# A nanobody against a nuclear transport factor 2 family protein

An aspartate at the end of a helix is the most distinctive residue of this site, its charged side chain lying right beside a cluster of aromatic rings. The target is a nuclear transport factor 2 family protein from Bacteroidota, possibly one domain of it, and the binder is a 121-residue nanobody. Every structure and binding outcome described here is computed rather than measured.

Target sequence: MVETKIKEIWETYRACWSEANTAGRENKLNQIIAEDFEFYDPNIDLDGSQKLSDYMAQFQKDFPDCTFTITDFMIHHDRSLAHWDMVNSDKEVVGNGSDFAFYSDGKLKAVSSFFKES

Starting nanobody: QVQLVESGGGLVQAGGSLRLSCAASGFSVSKTSTYWYRQAPGKEREWVAAISIFGGATRYADSVKGRFTISRDNAKNTVYLQMNSLKPEDTAVYYCNVYDVQSPDPNGDYWGQGTQVTVSA

Structure prediction before any mutation:
């Protein structure tokens, strides 16, 4: 998969974490997320774009002012590592971490998210 | 079966303290976000505090910041609301609420029965 496609998929994915319109978020996720998509973070595992969309809605409920900013993005062998800051409306970094992702057949296949304590 | 049971309400004088408990069963409080809401007579239910699945981050309504503290005890599967410097305006029924993303129920939104808090002048 070409790097520009991986970057495009990741930007769409990142933006969904702050997309409040549920139908719009789900439509974007359905375009980029594999049918057998898996997501893991320290607290939860889930599969499929619907559960992911619900989890993104939960994030927005818990952090209504926050977005994710990518501070570094590395790609090789259809894998990416994203370093991110969670930033509030005052542009303060209130959290940070890293996401490791796999891509297959033009889609986001799996994400493993790791949080750093602030 | 998901159940939430609130306790710790009562009558207290202004300036006093109470600790509310939300004992959970049927799920782990470490794998959900938990919210406290309150409803005063004749008013709509309002959000008070949250402890998030996302790293246990806490958030508070402006009216309670600095006075209320939400916390979680994973071993007891219980979420607490410590309420200090209570005011008559804090008088309400307090409810805990959980949203469980992994629930097979399409409404993964669960509520307790509520506990009455009354703050006298």
């Amino acid at each position: 998969m070409v790097e520009t496609k991986i970057k495009e998929i990741w930007e769409t994915y990142r933006a969904c974490w702050s997309e409040a319109n549920t139908a719009g978020r789900e439509n974007k996720l359905n375009q980029i997320i594999a049918e057998d998509f898996e997501f893991y973070d320290p607290n939860i595992d889930l599969d499929g774009s619907q559960k992911l969309s619900d989890y993104m809605a939960q994030f927005q409920k818990d952090f209504p002012d926050c977005t994710f900013t990518i501070t570094d993005f590395m790609i090789h062998h259809d894998r990416s590592l994203a370093h991110w800051d969670m930033v509030n409306s005052d542009k303060e970094v209130v959290g940070n971490g890293s996401d490791f992702a796999f891509y297959s057949d033009g889609k986001l296949k799996a994400v493993s998210s790791f949080f750093k304590e602030s | 079966q998901v159940q939430l049971v609130e306790s710790g309400g009562g009558l207290v004088q202004a300036g006093g303290s109470l600790r509310l408990s939300c004992a959970a069963s049927g799920f782990s409080v470490s794998k959900t976000s938990t919210y406290w809401y309150r409803q005063a007579p004749g008013k709509e239910r309002e959000w008070v505090a949250a402890i998030s699945i996302f790293g246990g981050a806490t958030r508070y309504a402006d009216s309670v910041k600095g006075r209320f503290t939400i916390s979680r005890d994973n071993a007891k599967n219980t979420v607490y609301l410590q309420m200090n410097s209570l005011k008559p305006e804090d008088t309400a029924v307090y409810y805990c609420n959980v949203y469980d993303v992994q629930s097979p129920d399409p409404n993964g939104d669960y509520w307790g029965q509520g506990t009455q808090v009354t703050v006298s002048a």

Numbering runs sequentially along each chain and follows no antibody scheme. The aspartate is target Asp62, and in the starting model it takes hydrogen bonds from binder Ser33 and Tyr35 in CDR1 and Ser52 in CDR2. Binder Phe54 lies among the neighbouring aromatics, while CDR3 reaches target Ile44, Asp45 and Asp54. All replacements are in the binder. Each mutant is built on and compared with the current lead, which is initially the starting nanobody.

Mutant 1. With p.Ser52Pro and p.Phe54Leu, both in CDR2, predicted affinity decreases sharply. In the lead, binder Ser52 hydrogen-bonds to target Asp62, and binder Phe54 nestles among target Trp17, Tyr55, Phe59 and Phe63. The mutant has no reliable bound arrangement. Proline lacks the hydroxyl and restricts the backbone, while leucine offers no ring to the cluster, so either could be responsible.

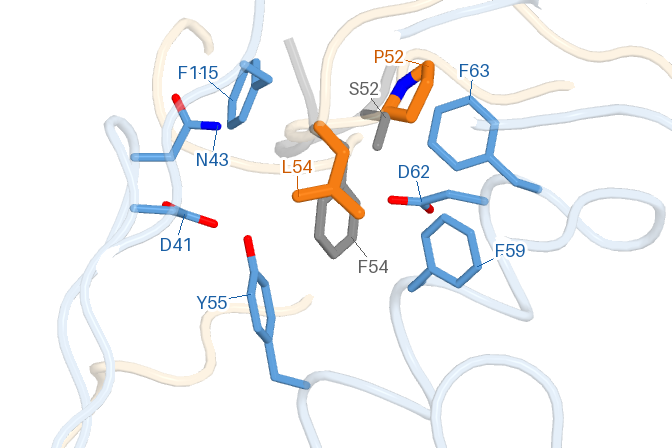
Replacements p.Ser52Pro and p.Phe54Leu near target Tyr55, Phe59, Asp62 and Phe63, with old side chains gray, new ones orange and target residues blue. These views use one predicted model apiece and draw its polar contacts as dashes; the text goes by what most predictions agree on, which may be fewer bonds.

Mutant 2. The CDR1 pair p.Ser30Gly and p.Tyr35Val is expected to reduce affinity greatly. Binder Ser30 only grazes target Asn43, but binder Tyr35 hydrogen-bonds to target Gln58 and Asp62 and rests against Lys61. Valine is short and cannot make those bonds, which may be why the mutant cannot be placed with confidence. Glycine may also loosen the loop.

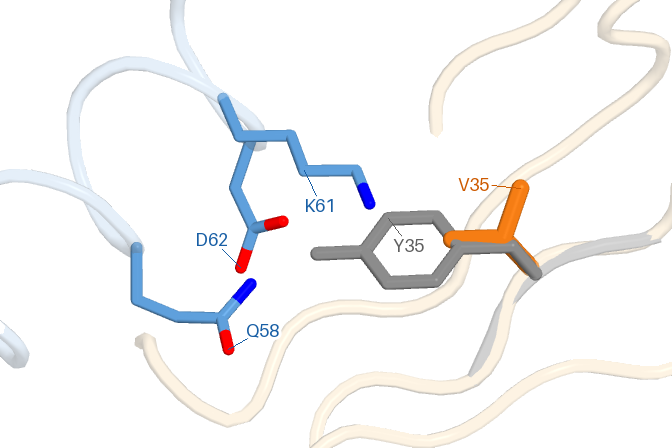
Replacement p.Tyr35Val, laid onto the lead's pose, with target Gln58, Lys61 and Asp62.

Mutant 3. Combining p.Arg59Met in CDR2 with p.Tyr99Arg in CDR3 gives a much lower predicted affinity. Binder Arg59 normally hydrogen-bonds to the backbone of target Lys61 and Asp62, where exposed carbonyls at a helix end suit a positive donor. Binder Tyr99 leans on target Gln58. Methionine cannot supply the bonds, arginine swaps a ring for a flexible charged chain, and no convincing complex emerges.

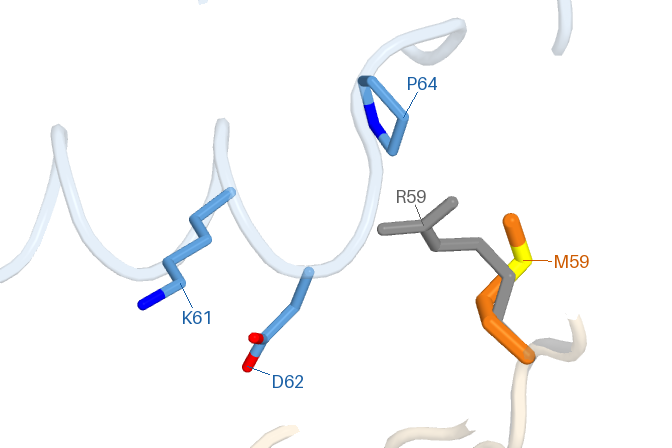
Replacement p.Arg59Met, superimposed on the lead's pose, with target Lys61, Asp62 and Pro64.

Mutant 4. Introducing p.Lys31Gln and p.Tyr35Asn into CDR1 is predicted to destabilize the complex severely. The lead uses binder Lys31 to bond to the backbone of target Asn43, and binder Tyr35 to reach target Gln58 and Asp62. Both new amides can form hydrogen bonds, yet the binding mode becomes uncertain. Polarity alone seems insufficient, perhaps because asparagine has much less reach than tyrosine.

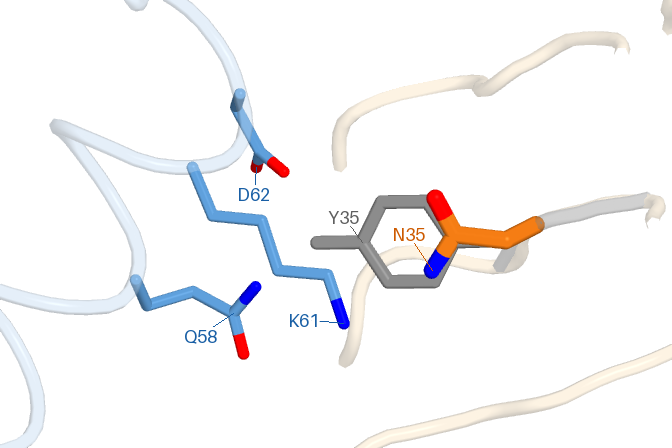
Replacement p.Tyr35Asn, overlaid on the lead's pose, beside target Gln58, Lys61 and Asp62.

Mutant 5. With p.Ser52Lys and p.Phe54Trp in CDR2, the modelled interface deteriorates badly. Lysine could in principle pair with target Asp62, but binder Ser52 sits snugly against that residue and target Phe63, probably leaving little room. Tryptophan simultaneously enlarges the ring in the aromatic cluster. Without a trustworthy model of the complex, the two effects cannot be separated.

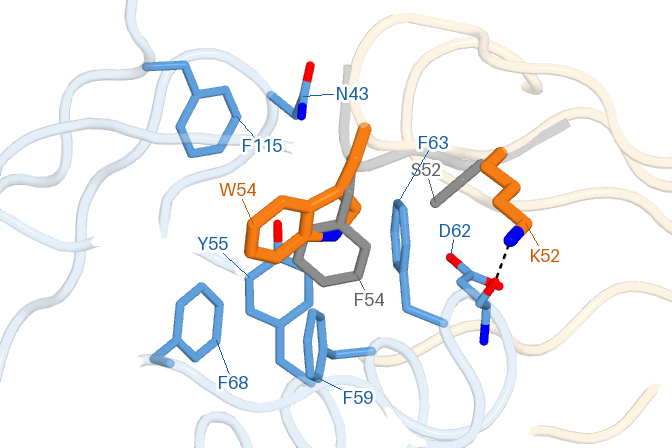
Replacements p.Ser52Lys and p.Phe54Trp with target Tyr55, Phe59, Asp62, Phe63 and Phe115.

Mutant 6. With p.Gly55Phe and p.Ala57Met in CDR2, predicted affinity increases. Binder Gly55 merely brushes target Asn43, whereas the new phenylalanine lies against target Trp84, Met86, Gly95 and Phe115, a largely nonpolar patch on the strands. Binder Met57 touches target Phe63, as alanine does. Two contacts disappear, binder Arg59 with target Pro64 and binder Val101 with target Gln58. Burial of the added ring is the likeliest source of the gain, although it is not tested alone. Both replacements are carried forward in the new lead.

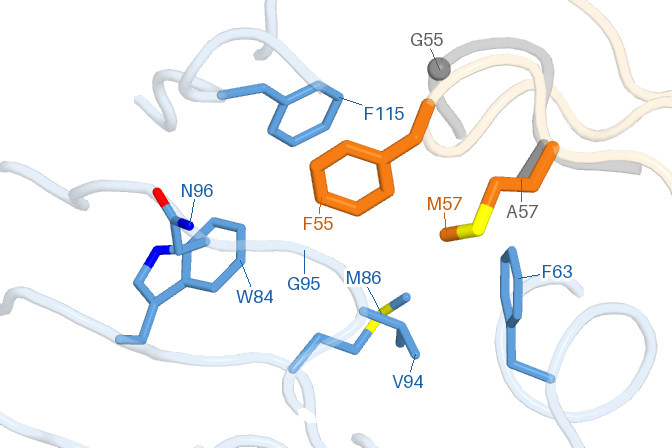
Replacements p.Gly55Phe and p.Ala57Met with target Phe63, Trp84, Met86, Gly95 and Phe115.

Mutant 7. For p.Val101Leu with p.Gln102Gly in CDR3, predicted affinity is lower. Leucine keeps the contacts of binder Val101 with target Asp54 and Tyr55. Binder Gln102, however, covers target Ile44 and hydrogen-bonds to both the backbone and side chain of Asp45, and glycine makes no lasting contact. Losing this hold on the strand is the more apparent cost.

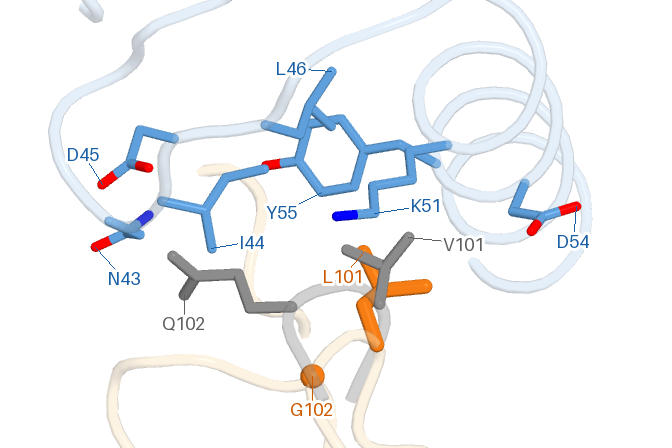
Replacements p.Val101Leu and p.Gln102Gly with target Ile44, Asp45, Asp54 and Tyr55.

Mutant 8. The CDR1 replacements p.Lys31Asp and p.Ser33Thr are expected to reduce affinity substantially. In the current lead, binder Lys31 hardly reaches target Asn43, while binder Ser33 hydrogen-bonds to target Gln58 and Asp62. No dependable placement is found for the mutant. Threonine retains a hydroxyl, but its methyl may crowd the contact, and the charge reversal may be unwelcome near an acid-rich surface.

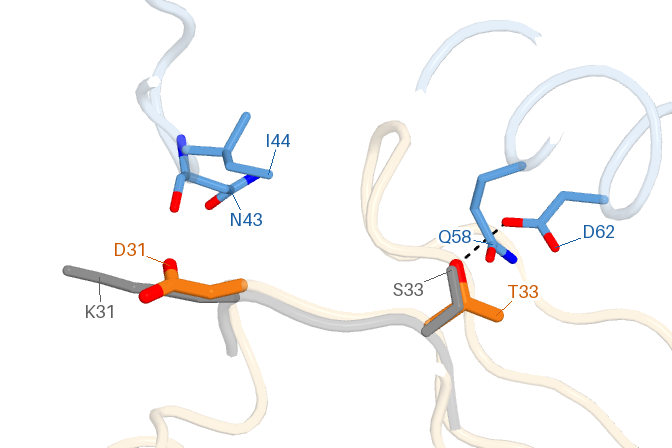
Replacements p.Lys31Asp and p.Ser33Thr beside target Asn43, Ile44, Gln58 and Asp62.

Mutant 9. Pairing p.Ser33Asn in CDR1 with p.Phe55Trp in CDR2 brings a large decrease in predicted affinity. Both side chains grow, one where binder Ser33 bonds to target Gln58 and Asp62, the other where binder Phe55 meets the patch around target Trp84. Crowding at either place is plausible, but the modelled complex is too uncertain to show it.

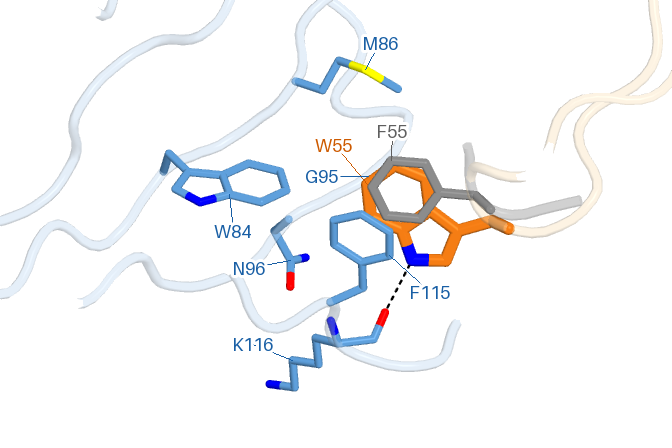
Replacement p.Phe55Trp with target Trp84, Met86, Gly95 and Phe115.

Mutant 10. With p.Ser33Gly in CDR1 and p.Met57Ser in CDR2, the modelled interface deteriorates. Glycine gives up the hydrogen bonds of binder Ser33 to target Gln58 and Asp62, barely skimming Gln58. Binder Ser57 still touches target Phe63, though with less nonpolar surface than methionine, and binder Phe54 loses contact with target Trp17. The missing hydroxyl and reduced packing may both contribute.

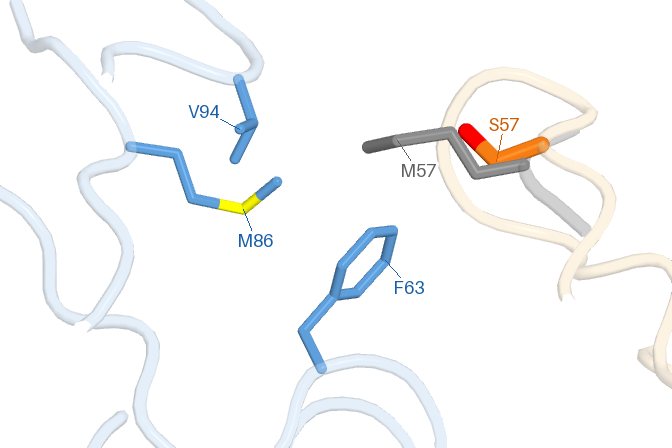
Replacement p.Met57Ser near target Phe63, Met86 and Val94.

Mutant 11. Together, p.Ser33Ala in CDR1 and p.Ser52Thr in CDR2 are predicted to destabilize the complex strongly. Both binder serines donate hydrogen bonds to target Asp62. Alanine removes one donor and threonine adds a branch beside the other, leaving no well-defined complex. That such modest changes cost so much suggests tight geometry around the aspartate.

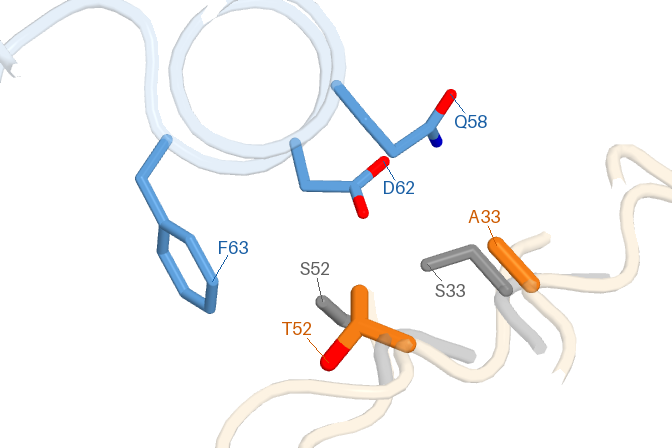
Replacements p.Ser33Ala and p.Ser52Thr around target Gln58, Asp62 and Phe63.

Mutant 12. With p.Tyr35Pro in CDR1 and p.Ile53Thr in CDR2, predicted affinity is far lower. Binder Tyr35 bonds to target Asp62 and rests on Lys61. Binder Ile53 fits against target Asn43, Ile44 and Tyr55, and its backbone bonds to Asn43. The mutant finds no credible position on the target. Proline may distort the nanobody locally, while threonine puts a smaller, polar group into a mostly hydrophobic contact.

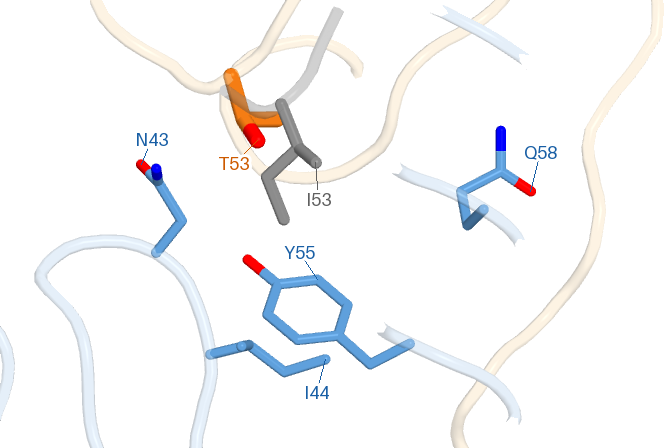
Replacement p.Ile53Thr with target Asn43, Ile44, Tyr55 and Gln58.

Mutant 13. The neighbouring CDR2 replacements p.Phe54Trp and p.Phe55Ile lower predicted affinity. Binder Trp54 stays in the aromatic cluster, hydrogen-bonding to target Tyr55 and reaching Phe115, but lacks phenylalanine's contact with Trp17. Binder Ile55 makes no steady contact, abandoning target Trp84, Met86 and Gly95. Binder Lys31 regains its bond to the target Asn43 backbone and binder Arg59 its contact with target Pro64, apparently without compensating. Tryptophan can thus be accommodated at position 54 in this setting, and the vacated patch is the likelier cost.

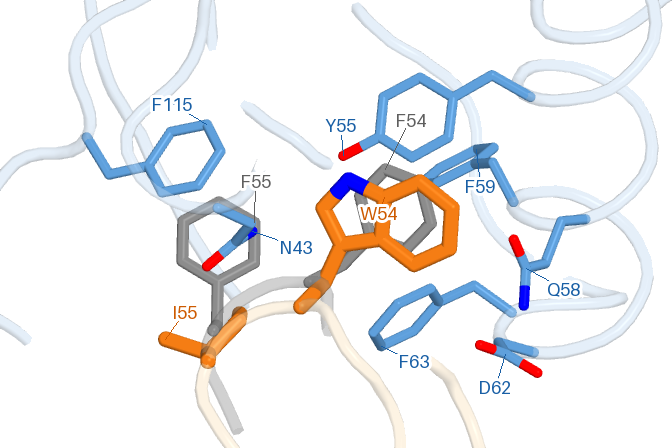
Replacements p.Phe54Trp and p.Phe55Ile with target Tyr55, Phe59, Phe63 and Phe115.

Mutant 14. Making p.Arg59Glu in CDR2 and p.Val101Thr in CDR3 is expected to reduce affinity. Glutamate cannot donate the bond that binder Arg59 makes to the target Asp62 backbone, and it forms no persistent contact. Binder Thr101 keeps valine's contact with target Asp54 but loses Tyr55. Elsewhere, binder Met57 gains target Met86, and binder Gln102 shifts its backbone partner from target Asp45 to Lys51. The result is consistent with a preference for a donor at 59 and a nonpolar group at 101.

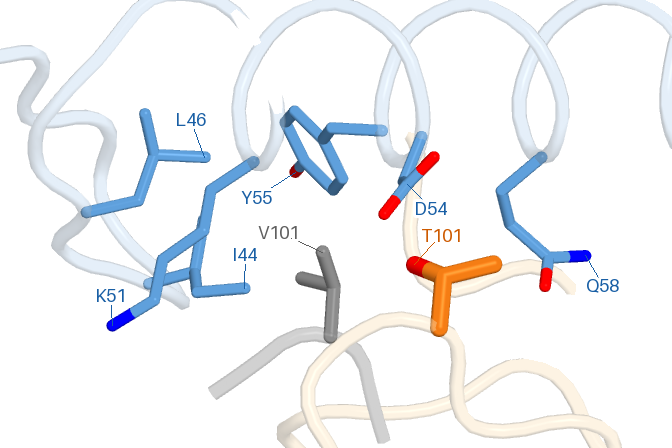
Replacement p.Val101Thr with target Ile44, Lys51, Asp54 and Tyr55.

Mutant 15. With p.Phe54Ala and p.Arg59Thr in CDR2, the modelled interface deteriorates drastically. Alanine would leave a gap among target Trp17, Tyr55, Phe59 and Phe63, and threonine is probably too short to reach the target Asp62 backbone. No secure binding mode remains. Since mutant 14 stays in place without Arg59, suspicion falls mainly on the lost ring.

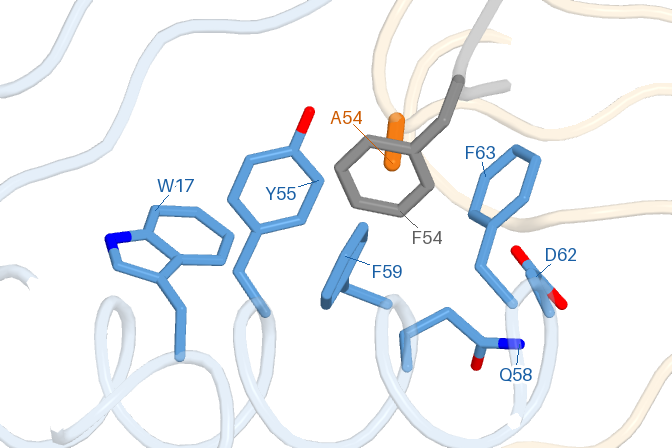
Replacement p.Phe54Ala among target Trp17, Tyr55, Phe59 and Phe63.

Mutant 16. The CDR1 pair p.Thr32Val and p.Tyr35Asp is expected to enhance affinity. Binder position 32 has no steady target contact before or after. Binder Asp35 trades tyrosine's packing and its bond to target Asp62 for a salt bridge with target Lys61. Charge pairing would explain why aspartate fares differently from valine, proline and the similarly sized asparagine, although each has a different partner replacement and Val32 could help indirectly. Both replacements pass into the new lead.

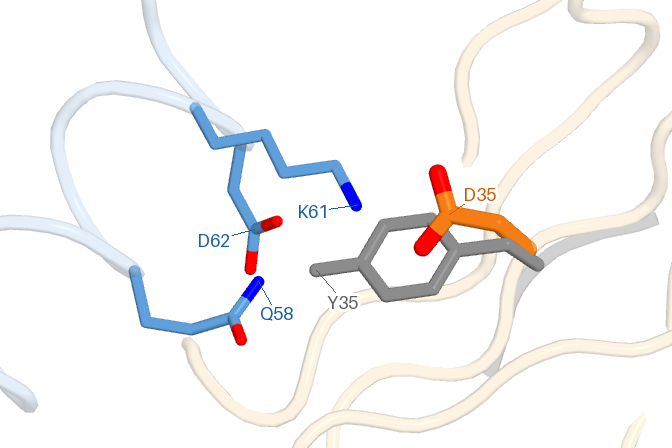
Replacement p.Tyr35Asp beside target Gln58, Lys61 and Asp62.

Mutant 17. With p.Phe55Asn in CDR2 and p.Val101Leu in CDR3, predicted affinity decreases. Binder Asn55 leaves the patch of target Trp84, Met86, Gly95 and Phe115 and only glances off Asn43, while binder Phe54 loses target Trp17. Binder Leu101 adds target Ile44 to its contacts with Asp54 and Tyr55. As in mutant 13, uncovering the nonpolar patch seems to outweigh gains elsewhere.

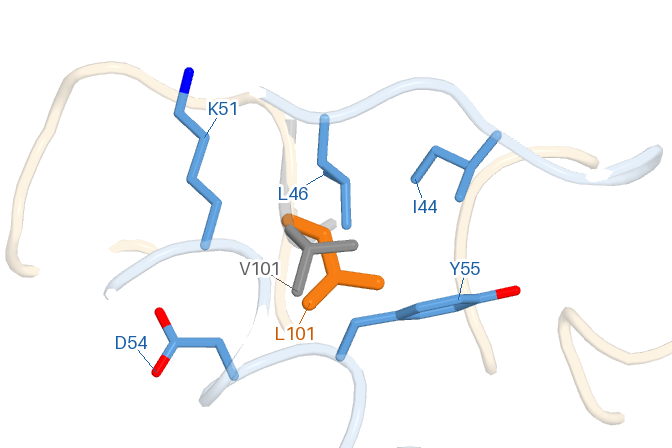
Replacement p.Val101Leu with target Ile44, Leu46, Asp54 and Tyr55.

Mutant 18. For p.Ser30Asp in CDR1 with p.Tyr99Leu in CDR3, predicted affinity is much lower. Binder position 30 stays at the fringe of target Asn43. Binder Tyr99 hydrogen-bonds to target Asp54 in the current lead, whereas leucine has no hydroxyl and scarcely touches target Gln58. Binder Ile53 also loses target Ile44, although binder Lys31 bonds to the Asn43 backbone. The lost hydrogen bond probably matters, but the contacts do not fully explain so large a drop.

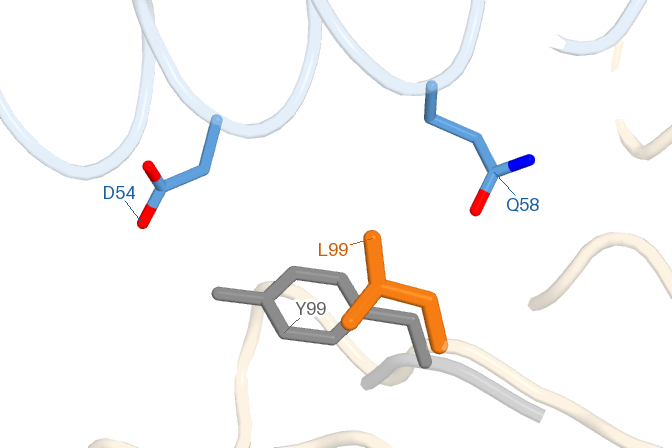
Replacement p.Tyr99Leu near target Asp54 and Gln58.

The best design overall is mutant 16, carrying p.Thr32Val, p.Tyr35Asp, p.Gly55Phe and p.Ala57Met. Its predicted affinity is far higher than that of the starting nanobody, and its interface is modelled with moderate confidence.

Final nanobody: QVQLVESGGGLVQAGGSLRLSCAASGFSVSKVSTDWYRQAPGKEREWVAAISIFFGMTRYADSVKGRFTISRDNAKNTVYLQMNSLKPEDTAVYYCNVYDVQSPDPNGDYWGQGTQVTVSA

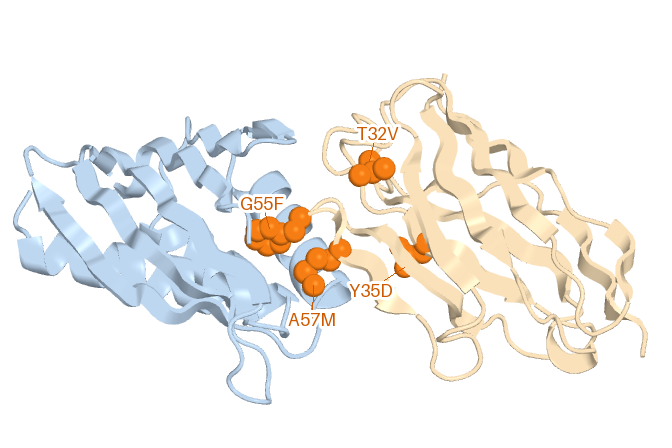
The whole final complex, with the target pale blue, the binder pale orange and side chains that differ from the start shown as orange spheres.

The predictions favor a hydrophobic CDR2 surrounded by well-placed polar contacts, with the caveat that every replacement is tested in a pair. Binder Phe54 fills the cluster of target Trp17, Tyr55, Phe59 and Phe63, and binder Phe55 covers target Trp84, Met86, Gly95 and Phe115. Binder Ile53 and Met57 flank these rings with aliphatic side chains. Target Asp62 appears best served by small hydroxyl donors, binder Ser33 and Ser52, with binder Arg59 bonding to the backbone at the helix end. Target Lys61 suits an acid at binder position 35. In CDR3, the models favor Tyr99 as a donor to target Asp54, a nonpolar residue at 101 against target Tyr55, and Gln102 to hold target Ile44 and Asp45.

The same predictions argue against enlarging or removing either serine, replacing either phenylalanine with a nonaromatic residue, or stripping the hydrogen-bond donors from binder positions 59, 99 and 102. Neither tryptophan in place of those phenylalanines nor proline at binder position 35 or 52 appears in any mutant with higher predicted affinity.